A designed minibinder against a tyrosine-marked edge of a PQQ repeat domain

A tyrosine standing in a loop between two strands was the most distinctive feature of this site. It belonged to the target, the pyrrolo-quinoline quinone (PQQ) repeat domain-containing protein from Actinacidiphila oryziradicis, and a 65-residue minibinder was modelled against the surface around it. Every structure here was computed, and every change in binding was predicted, not measured; whether any of these designs binds is unknown.

Target sequence: MGHALATFRPSRLSRDSPGKWTYTTGSYVYSSPTIASGTVYIGSYDSKVYALKAATGKQKWTFTTGGPVGSSPDVVGGTVYIGSFDGTVYALDATTGTQKWTYTTGDVVGSSPAVVGGTVYIGSYDSKVALNAATGTGPAD

Starting binder sequence: MKPSKKSATIYYYRTKDAELIIIVQLDDNGNYYYRVYLRKKGEPPRRFFFRNEEELEEFLRKYFQ

A model of the two together, with the target as the first chain:
Amino acid sequence: MGHALATFRPSRLSRDSPGKWTYTTGSYVYSSPTIASGTVYIGSYDSKVYALKAATGKQKWTFTTGGPVGSSPDVVGGTVYIGSFDGTVYALDATTGTQKWTYTTGDVVGSSPAVVGGTVYIGSYDSKVALNAATGTGPAD
Amino acid sequence: MKPSKKSATIYYYRTKDAELIIIVQLDDNGNYYYRVYLRKKGEPPRRFFFRNEEELEEFLRKYFQ
Repeated sequence: MGHALATFRPSRLSRDSPGKWTYTTGSYVYSSPTIASGTVYIGSYDSKVYALKAATGKQKWTFTTGGPVGSSPDVVGGTVYIGSFDGTVYALDATTGTQKWTYTTGDVVGSSPAVVGGTVYIGSYDSKVALNAATGTGPAD
Repeated sequence: MKPSKKSATIYYYRTKDAELIIIVQLDDNGNYYYRVYLRKKGEPPRRFFFRNEEELEEFLRKYFQ
């Protein structure tokens, strides 16, 4: 039986939280989760992006990247944008988790994407990348 | 079943006007710490960090009376 499931129960939430659930990932989570359209999206250092039903905590999908996922997802227009320590930015269908596009940078992508006006902005240490949100291509100039 | 040392346990709670996610995991010294993501209706999301369960419970008591 799971000791971790019994170790933490905040008393103030148990009566007022009929939809409560727990979920355990295979490694640490350092980013903020994102909640959109009844789904919780989480990046984990186990290299996976998790999409969980907000009502039940059941997995809708997972997607495995090539390295730890330390950035917070941004969910816009039915697409999840997230960076990975494998140096790649992923655009995933928010419903199915299937890859729409990727863009591989020269550096670890640990920052959170920001999607503004059809453009995905991603910063790393000494570099910034601006990508077309629909295609994952950089601007020509 | 024993939990992995390198795992995160995610607690989700919903009230009438808020969603609360608490992420519990170990720090480098083997002590649990608590990252909190709070989304209240009509407000931007907020993030909190607590080093122990006592601080977390005090926050929850004050915030969700």

That tyrosine is the target's Tyr28. In the starting model, the binder's Lys6, Ala8 and Gln25 packed against it. The binder's first strand paired with the target's edge through backbone hydrogen bonds at Ala8, Ile10 and Tyr12. Its second strand placed Ile21 and Ile23 over a nonpolar patch that included the target's Pro33 and Ile35, and its C-terminal helix lay near the target's Phe8, Pro10 and Leu13. Each mutant below was compared with the parent, meaning the best design up to that point.

The first mutant combined I10F + R14I + Y37M + E53V. It scored below the parent in the prediction, so the starting design remained the parent. Phe10, on the first strand, lost the backbone pairing with the target's Tyr23 but packed on Pro33 as well as Ile42. Ile14 still made only slight contact. Met37 gave up Ser32 and Pro33 for Ile35, and Val53 on the helix moved from Phe8 to Ala4. The lost strand pairing may have contributed, but the changes came together and cannot be ranked.

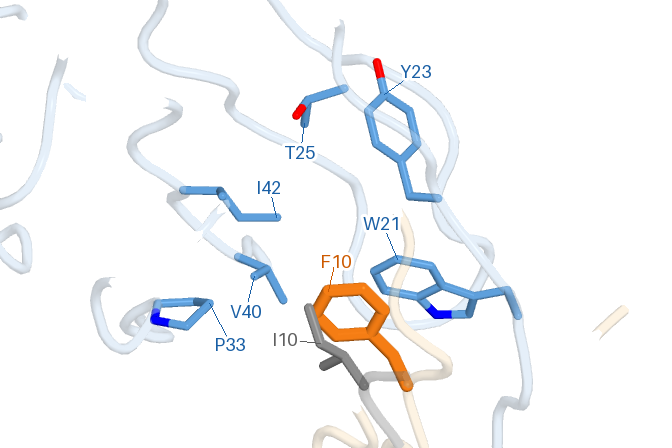
Close-up of I10F, with the old side chain in gray, the new one in orange and the target's Trp21, Tyr23, Thr25, Pro33, Val40 and Ile42 in blue. These views use one predicted model apiece and draw its polar contacts as dashes; the text goes by what most predictions agree on, which may be fewer bonds.

The next mutant carried R35S alone, and was computed to be about level with the parent, which was kept. Arg35, on the binder's third strand, had hydrogen-bonded to the backbone of the target's Val29, Tyr30 and Ser31 and packed on Tyr30. Ser35 held no lasting contact. The contacts alone would have suggested a loss, and they do not explain why none was predicted.

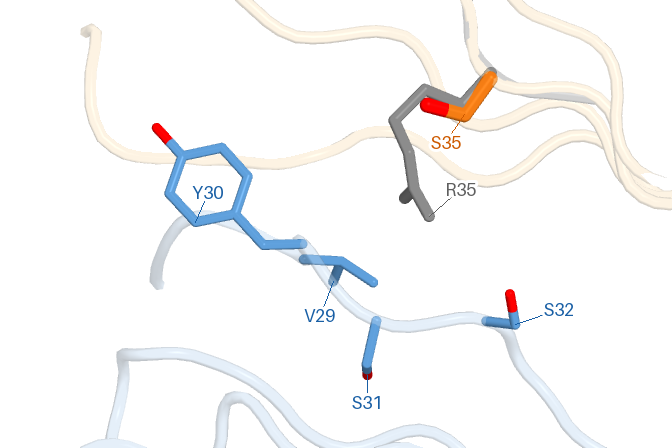
Close-up of R35S beside the target's Val29, Tyr30, Ser31 and Ser32.

K6N + S7K + Y37F + R39F came next, and this mutant came out far ahead in the prediction, becoming the new parent. In the loop before the first strand, Asn6 kept the packing on the target's Tyr28 and added a hydrogen bond to it, while Lys7 packed on Thr24, where Ser7 had made only passing contact. On the third strand, Phe37 still covered Ser32 and Pro33. Phe39 exchanged a hydrogen bond to the backbone of Ile35 for packing on that residue. Nonpolar rings plausibly suit this patch better than a charged side chain, though the gain belongs to the set and not to any one change.

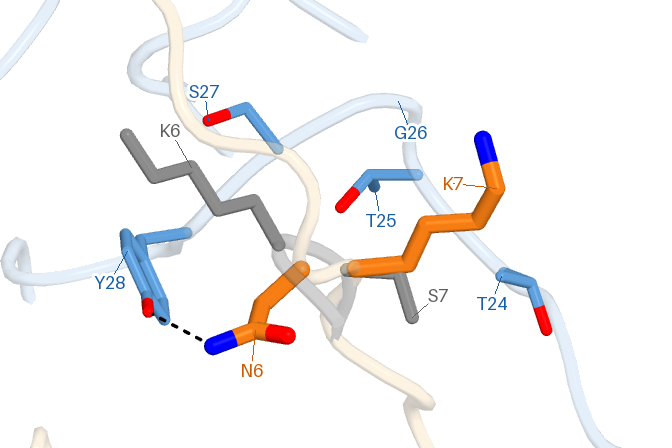
Close-up of S7K and K6N beside the target's Thr24, Thr25, Gly26, Ser27 and Tyr28.

Y11E was then tested by itself. It was computed to be favorable, plainly ahead of the parent, and was carried forward. Tyr11, on the first strand, had packed on the target's Leu5, Phe8 and Thr22 and hydrogen-bonded to the backbone of Leu5. Glu11 kept only Thr22 from that group but formed a salt bridge with the target's Arg9, and the binder's Glu53 did the same from the helix. Opposite charges offer a likely reason for the gain, and here a single change accounts for it.

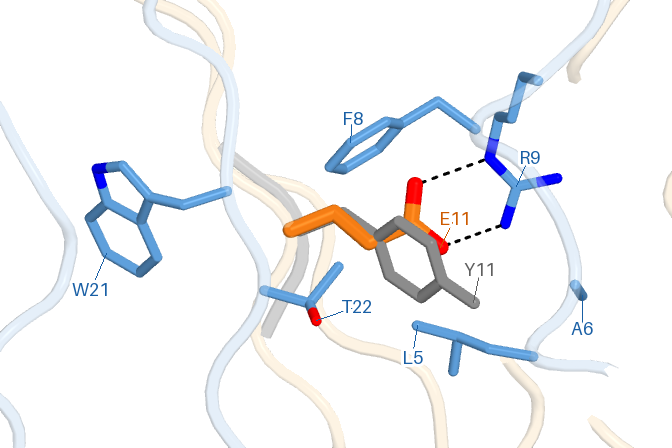
Close-up of Y11E beside the target's Leu5, Ala6, Phe8, Arg9, Trp21 and Thr22.

The mutant with I21Y fell far behind the parent in the prediction and was not kept. Ile21 sat on the second strand against the target's Pro33, Ile35 and Val40. Tyr21 held Ile35 and Val40 and reached Trp21, but lost Pro33. Nearby, the binder's Tyr12 lost Val40, Glu19 lost Ile35 and Leu20 lost Leu13. The larger side chain was probably too bulky for this position.

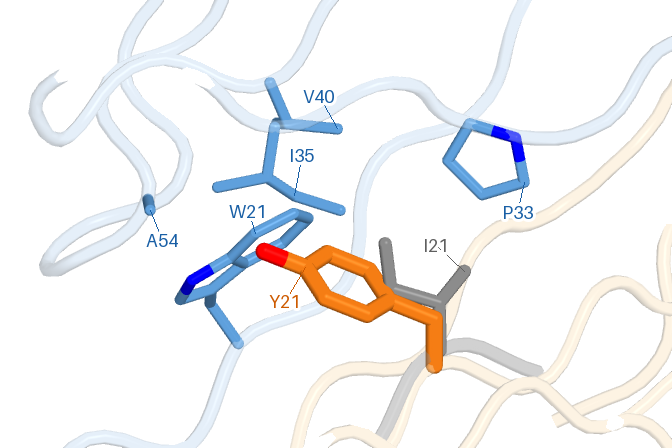
Close-up of I21Y beside the target's Trp21, Pro33, Ile35, Val40 and Ala54.

I22E + L26F + R35A + E57K was expected to hurt binding badly, and the parent stood. Positions 22 and 26 made only slight contact before and after. Ala35 lost Arg35's contacts with the target's Val29, Tyr30 and Ser31. On the helix, Glu57 had packed on Arg9 and formed a salt bridge with it; Lys57 did neither. Placing a positive charge near Arg9 is a plausible cause, but the set does not isolate it.

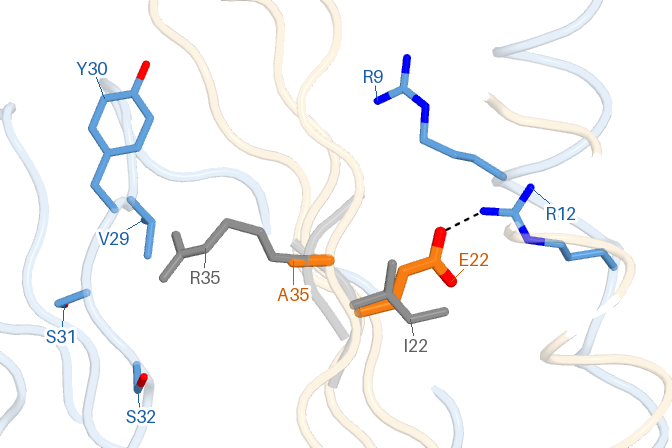
Close-up of R35A and I22E beside the target's Arg9, Arg12, Val29, Tyr30, Ser31 and Ser32.

With N6V + T15V + Q25F + F64L, the predicted score again dropped far below the parent, which was retained. Val6 packed on the target's Tyr28 but lost the backbone hydrogen bond made there by Asn6. Val15 and Leu64 both packed on Leu13. On the second strand, Phe25 covered Tyr28 and Val29 but gave up Gln25's hydrogen bond to the backbone of Val29. A phenylalanine side chain cannot make such a bond, which may be part of the cost.

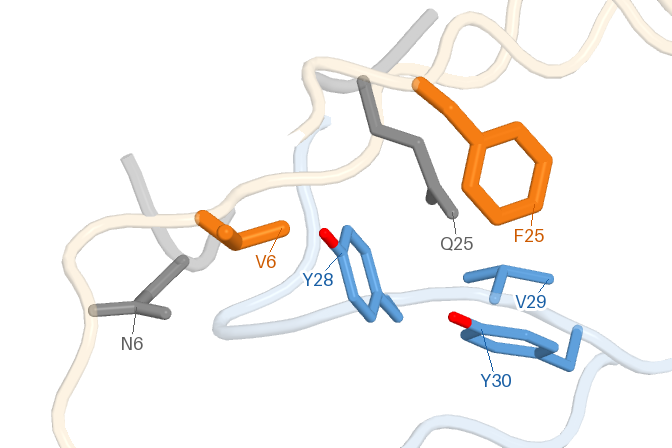
Close-up of Q25F and N6V beside the target's Tyr28, Val29 and Tyr30.

M1D + Y13G + R35Y + F39Y scored worse than the parent in the prediction, and was set aside. Tyr13, on the first strand, had packed on the target's Phe8, Leu13, Ser14, Ser17 and Lys20; Gly13 only grazed Gly19 and Lys20. Tyr39 still packed on Ile35 and added a hydrogen bond to the backbone of Pro33, while Asp1 and Tyr35 held no steady contact. Glycine has no side chain with which to cover that surface, a likely contributor within a mixed set.

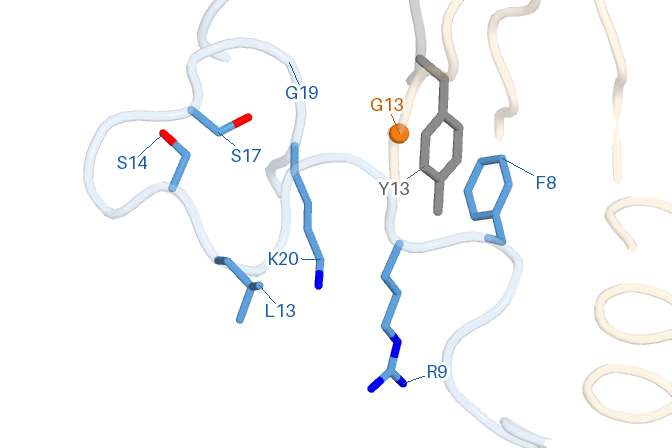
Close-up of Y13G beside the target's Phe8, Arg9, Leu13, Ser14, Ser17, Gly19 and Lys20.

Q25E, made alone, was computed to be unfavorable, and the parent did not change. Glu25 kept both the packing on the target's Tyr28 and the hydrogen bond to the backbone of Val29, so the listed contacts do not explain the drop. The added negative charge may simply suit this spot less well than a neutral amide.

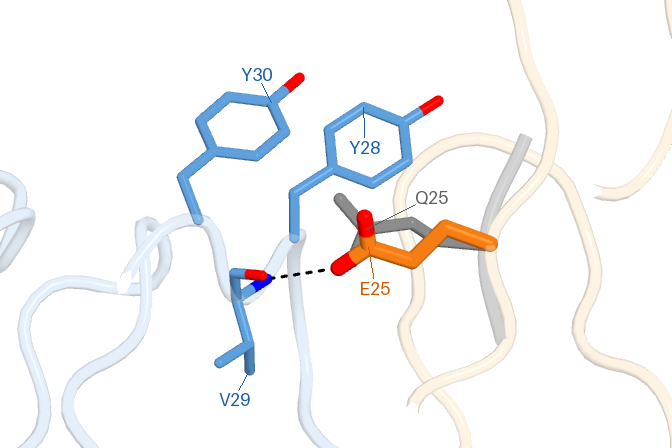
Close-up of Q25E beside the target's Tyr28, Val29 and Tyr30.

Position 35 was revisited with R35Q, which was predicted to bind about as well as the parent and did not replace it. Gln35 kept a hydrogen bond to the backbone of the target's Val29 but lost those to Tyr30 and Ser31. As with R35S, fewer contacts here brought no clear predicted penalty.

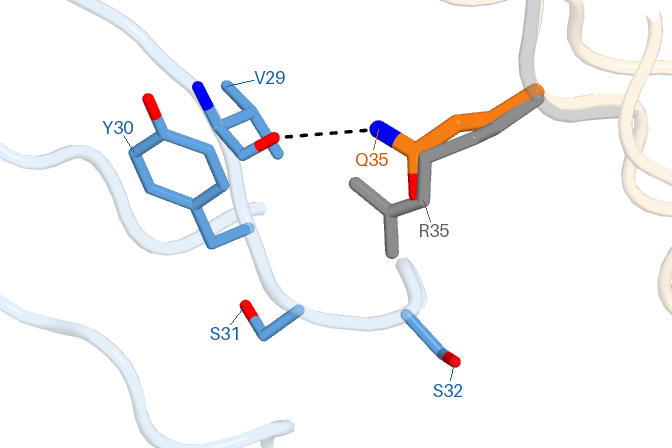
Close-up of R35Q beside the target's Val29, Tyr30, Ser31 and Ser32.

The mutant L56F came out behind the parent in the prediction and was dropped. Leu56, on the helix, had packed on the target's Arg9, which Phe56 only brushed. The binder's Glu11 also lost its salt bridge with Arg9. The bulkier ring may have fitted poorly between the helix and the target.

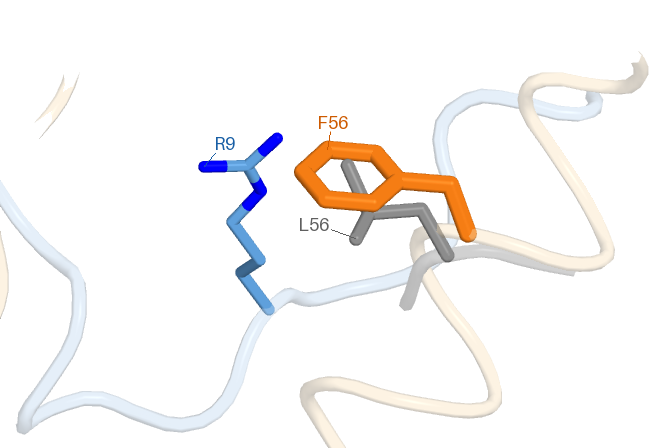
Close-up of L56F beside the target's Arg9.

M1L + Q25I + F37T + R47Y was expected to be far weaker than the parent, which stayed in place. Ile25 still packed on the target's Tyr28 but lost the hydrogen bond to the backbone of Val29. Thr37 kept Pro33 but not Ser32, Tyr47 packed on Ser32, and Leu1 found no steady contact. Isoleucine's inability to replace glutamine's hydrogen bond is one possible reason among several changes.

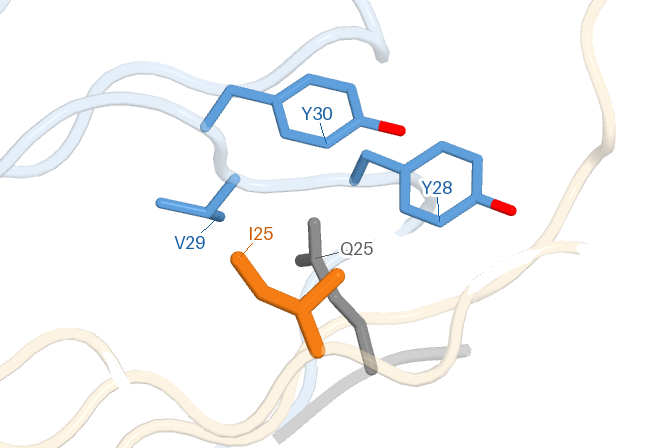
Close-up of Q25I beside the target's Tyr28, Val29 and Tyr30.

I22V produced no clear predicted difference, so the parent was kept. Ile22 had barely met the target's Arg9, and Val22 had no steady contact. Elsewhere, Leu20 lost Leu13 and Glu57 lost its salt bridge with Arg9, yet the score held. The similar size and nonpolar character of the two side chains fit that result.

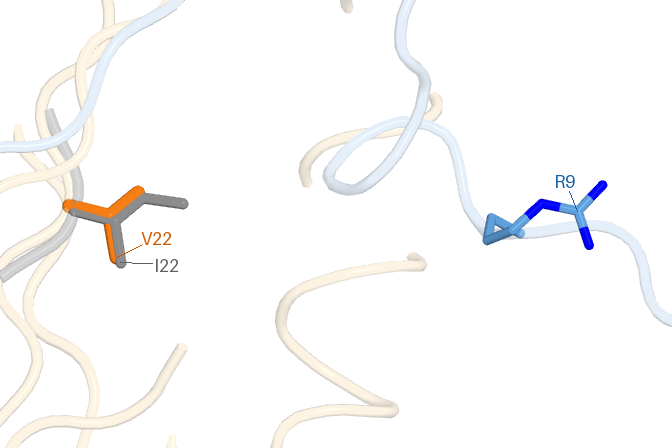
Close-up of I22V beside the target's Arg9.

N6L + A8H + L20Y + L60E scored below the parent in the prediction and was not adopted. Leu6 lost the hydrogen bond to the target's Tyr28. His8 kept its strand pairing with Thr25 but no longer packed on Val29, and Tyr20 lost Leu13. On the helix, Glu60 traded packing on Leu13 for a salt bridge with Arg12. That new charge pair evidently did not offset the rest of the set, whose separate effects remain unknown.

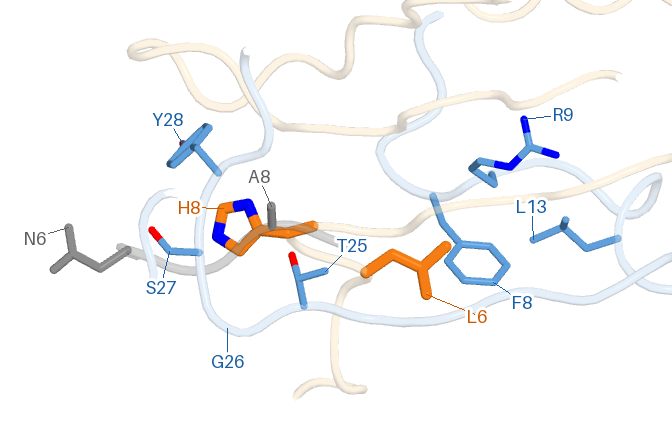
Close-up of A8H and N6L beside the target's Phe8, Arg9, Leu13, Thr25, Gly26, Ser27 and Tyr28.

L60N tested that helix position alone, and was expected to hurt; the parent remained. Asn60 packed on the target's Arg9 instead of Leu13, while the binder's Leu20 also lost Leu13 and Glu53 lost its salt bridge with Arg9. A polar side chain is probably a poor substitute for leucine against a nonpolar neighbor.

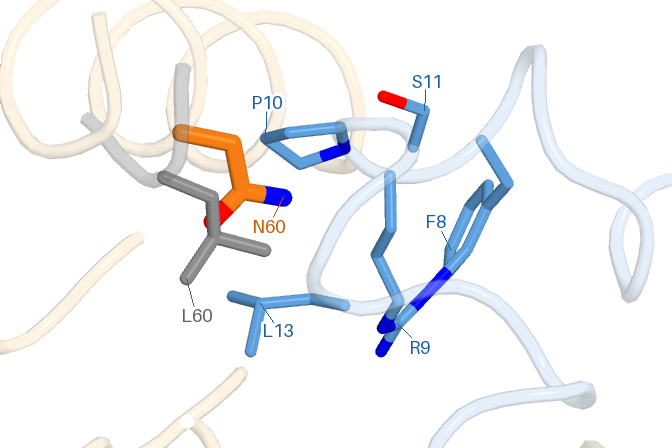
Close-up of L60N beside the target's Phe8, Arg9, Pro10, Ser11 and Leu13.

K5N + K7A + T9Y + F37L also came out behind in the prediction, leaving the parent unchanged. Ala7 lost Lys7's packing on the target's Thr24 and Gly26. Tyr9 packed on Leu5 and Thr24 but lost Thr9's hydrogen bond to Thr24. Leu37 still covered Ser32 and Pro33, and Asn5 made only slight contact, as Lys5 had. The shorter side chain at position 7 may have contributed, but the set leaves this open.

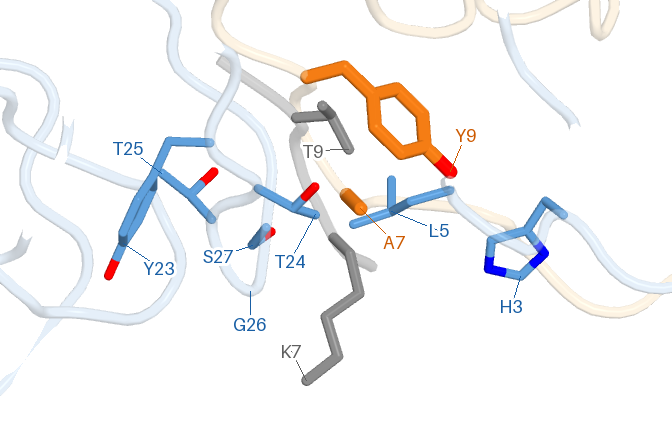
Close-up of K7A and T9Y beside the target's His3, Leu5, Tyr23, Thr24, Thr25, Gly26 and Ser27.

The best design overall was therefore the Y11E mutant, which also carried K6N + S7K + Y37F + R39F. It was predicted to be far better than the start, with a confidently modelled interface.

Final binder sequence: MKPSKNKATIEYYRTKDAELIIIVQLDDNGNYYYRVFLFKKGEPPRRFFFRNEEELEEFLRKYFQ

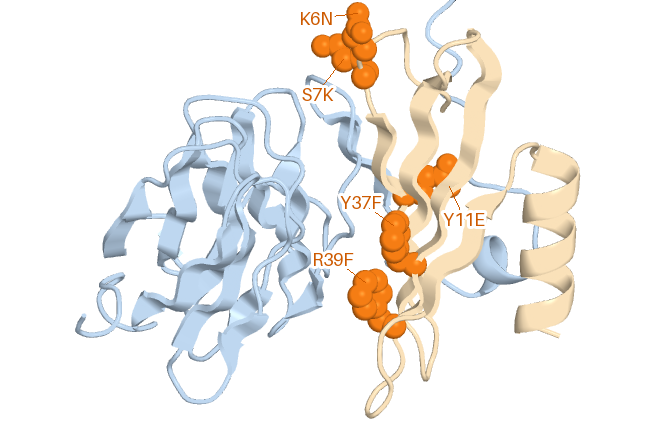
The whole final complex, with the target in pale blue, the binder in pale orange and the side chains that differ from the start as orange spheres.

For this target, the predictions favor a first strand that pairs with the target's edge and carries a negative charge at position 11, facing Arg9. This was the clearest single gain. Glutamates at 53 and 57 can meet the same arginine, but their individual value was not isolated, and the score held in one mutant that lost the contact from Glu57. On the second strand, position 21 favors isoleucine over the larger tyrosine against Pro33, Ile35 and Val40. Position 25 favors neutral glutamine: glutamate alone was predicted to be worse, and phenylalanine and isoleucine appeared only in sets that scored far worse. On the helix, leucine is favored at 56 over phenylalanine and at 60 over asparagine.

Other lessons are less certain because the changes came in groups. Asn6, Lys7, Phe37 and Phe39 arrived together in a much better mutant, which supports a polar side chain near Tyr28, a long one beside Thr24, and aromatic rings over Ser32, Pro33 and Ile35. Tyr13 probably deserves to keep its broad packing. Positions 22 and 35 appear more tolerant, since valine at 22, and serine or glutamine at 35, changed little. The predictions advise against oversized side chains at 21 and 56, a polar one at 60, and, more tentatively, positive charge near Arg9.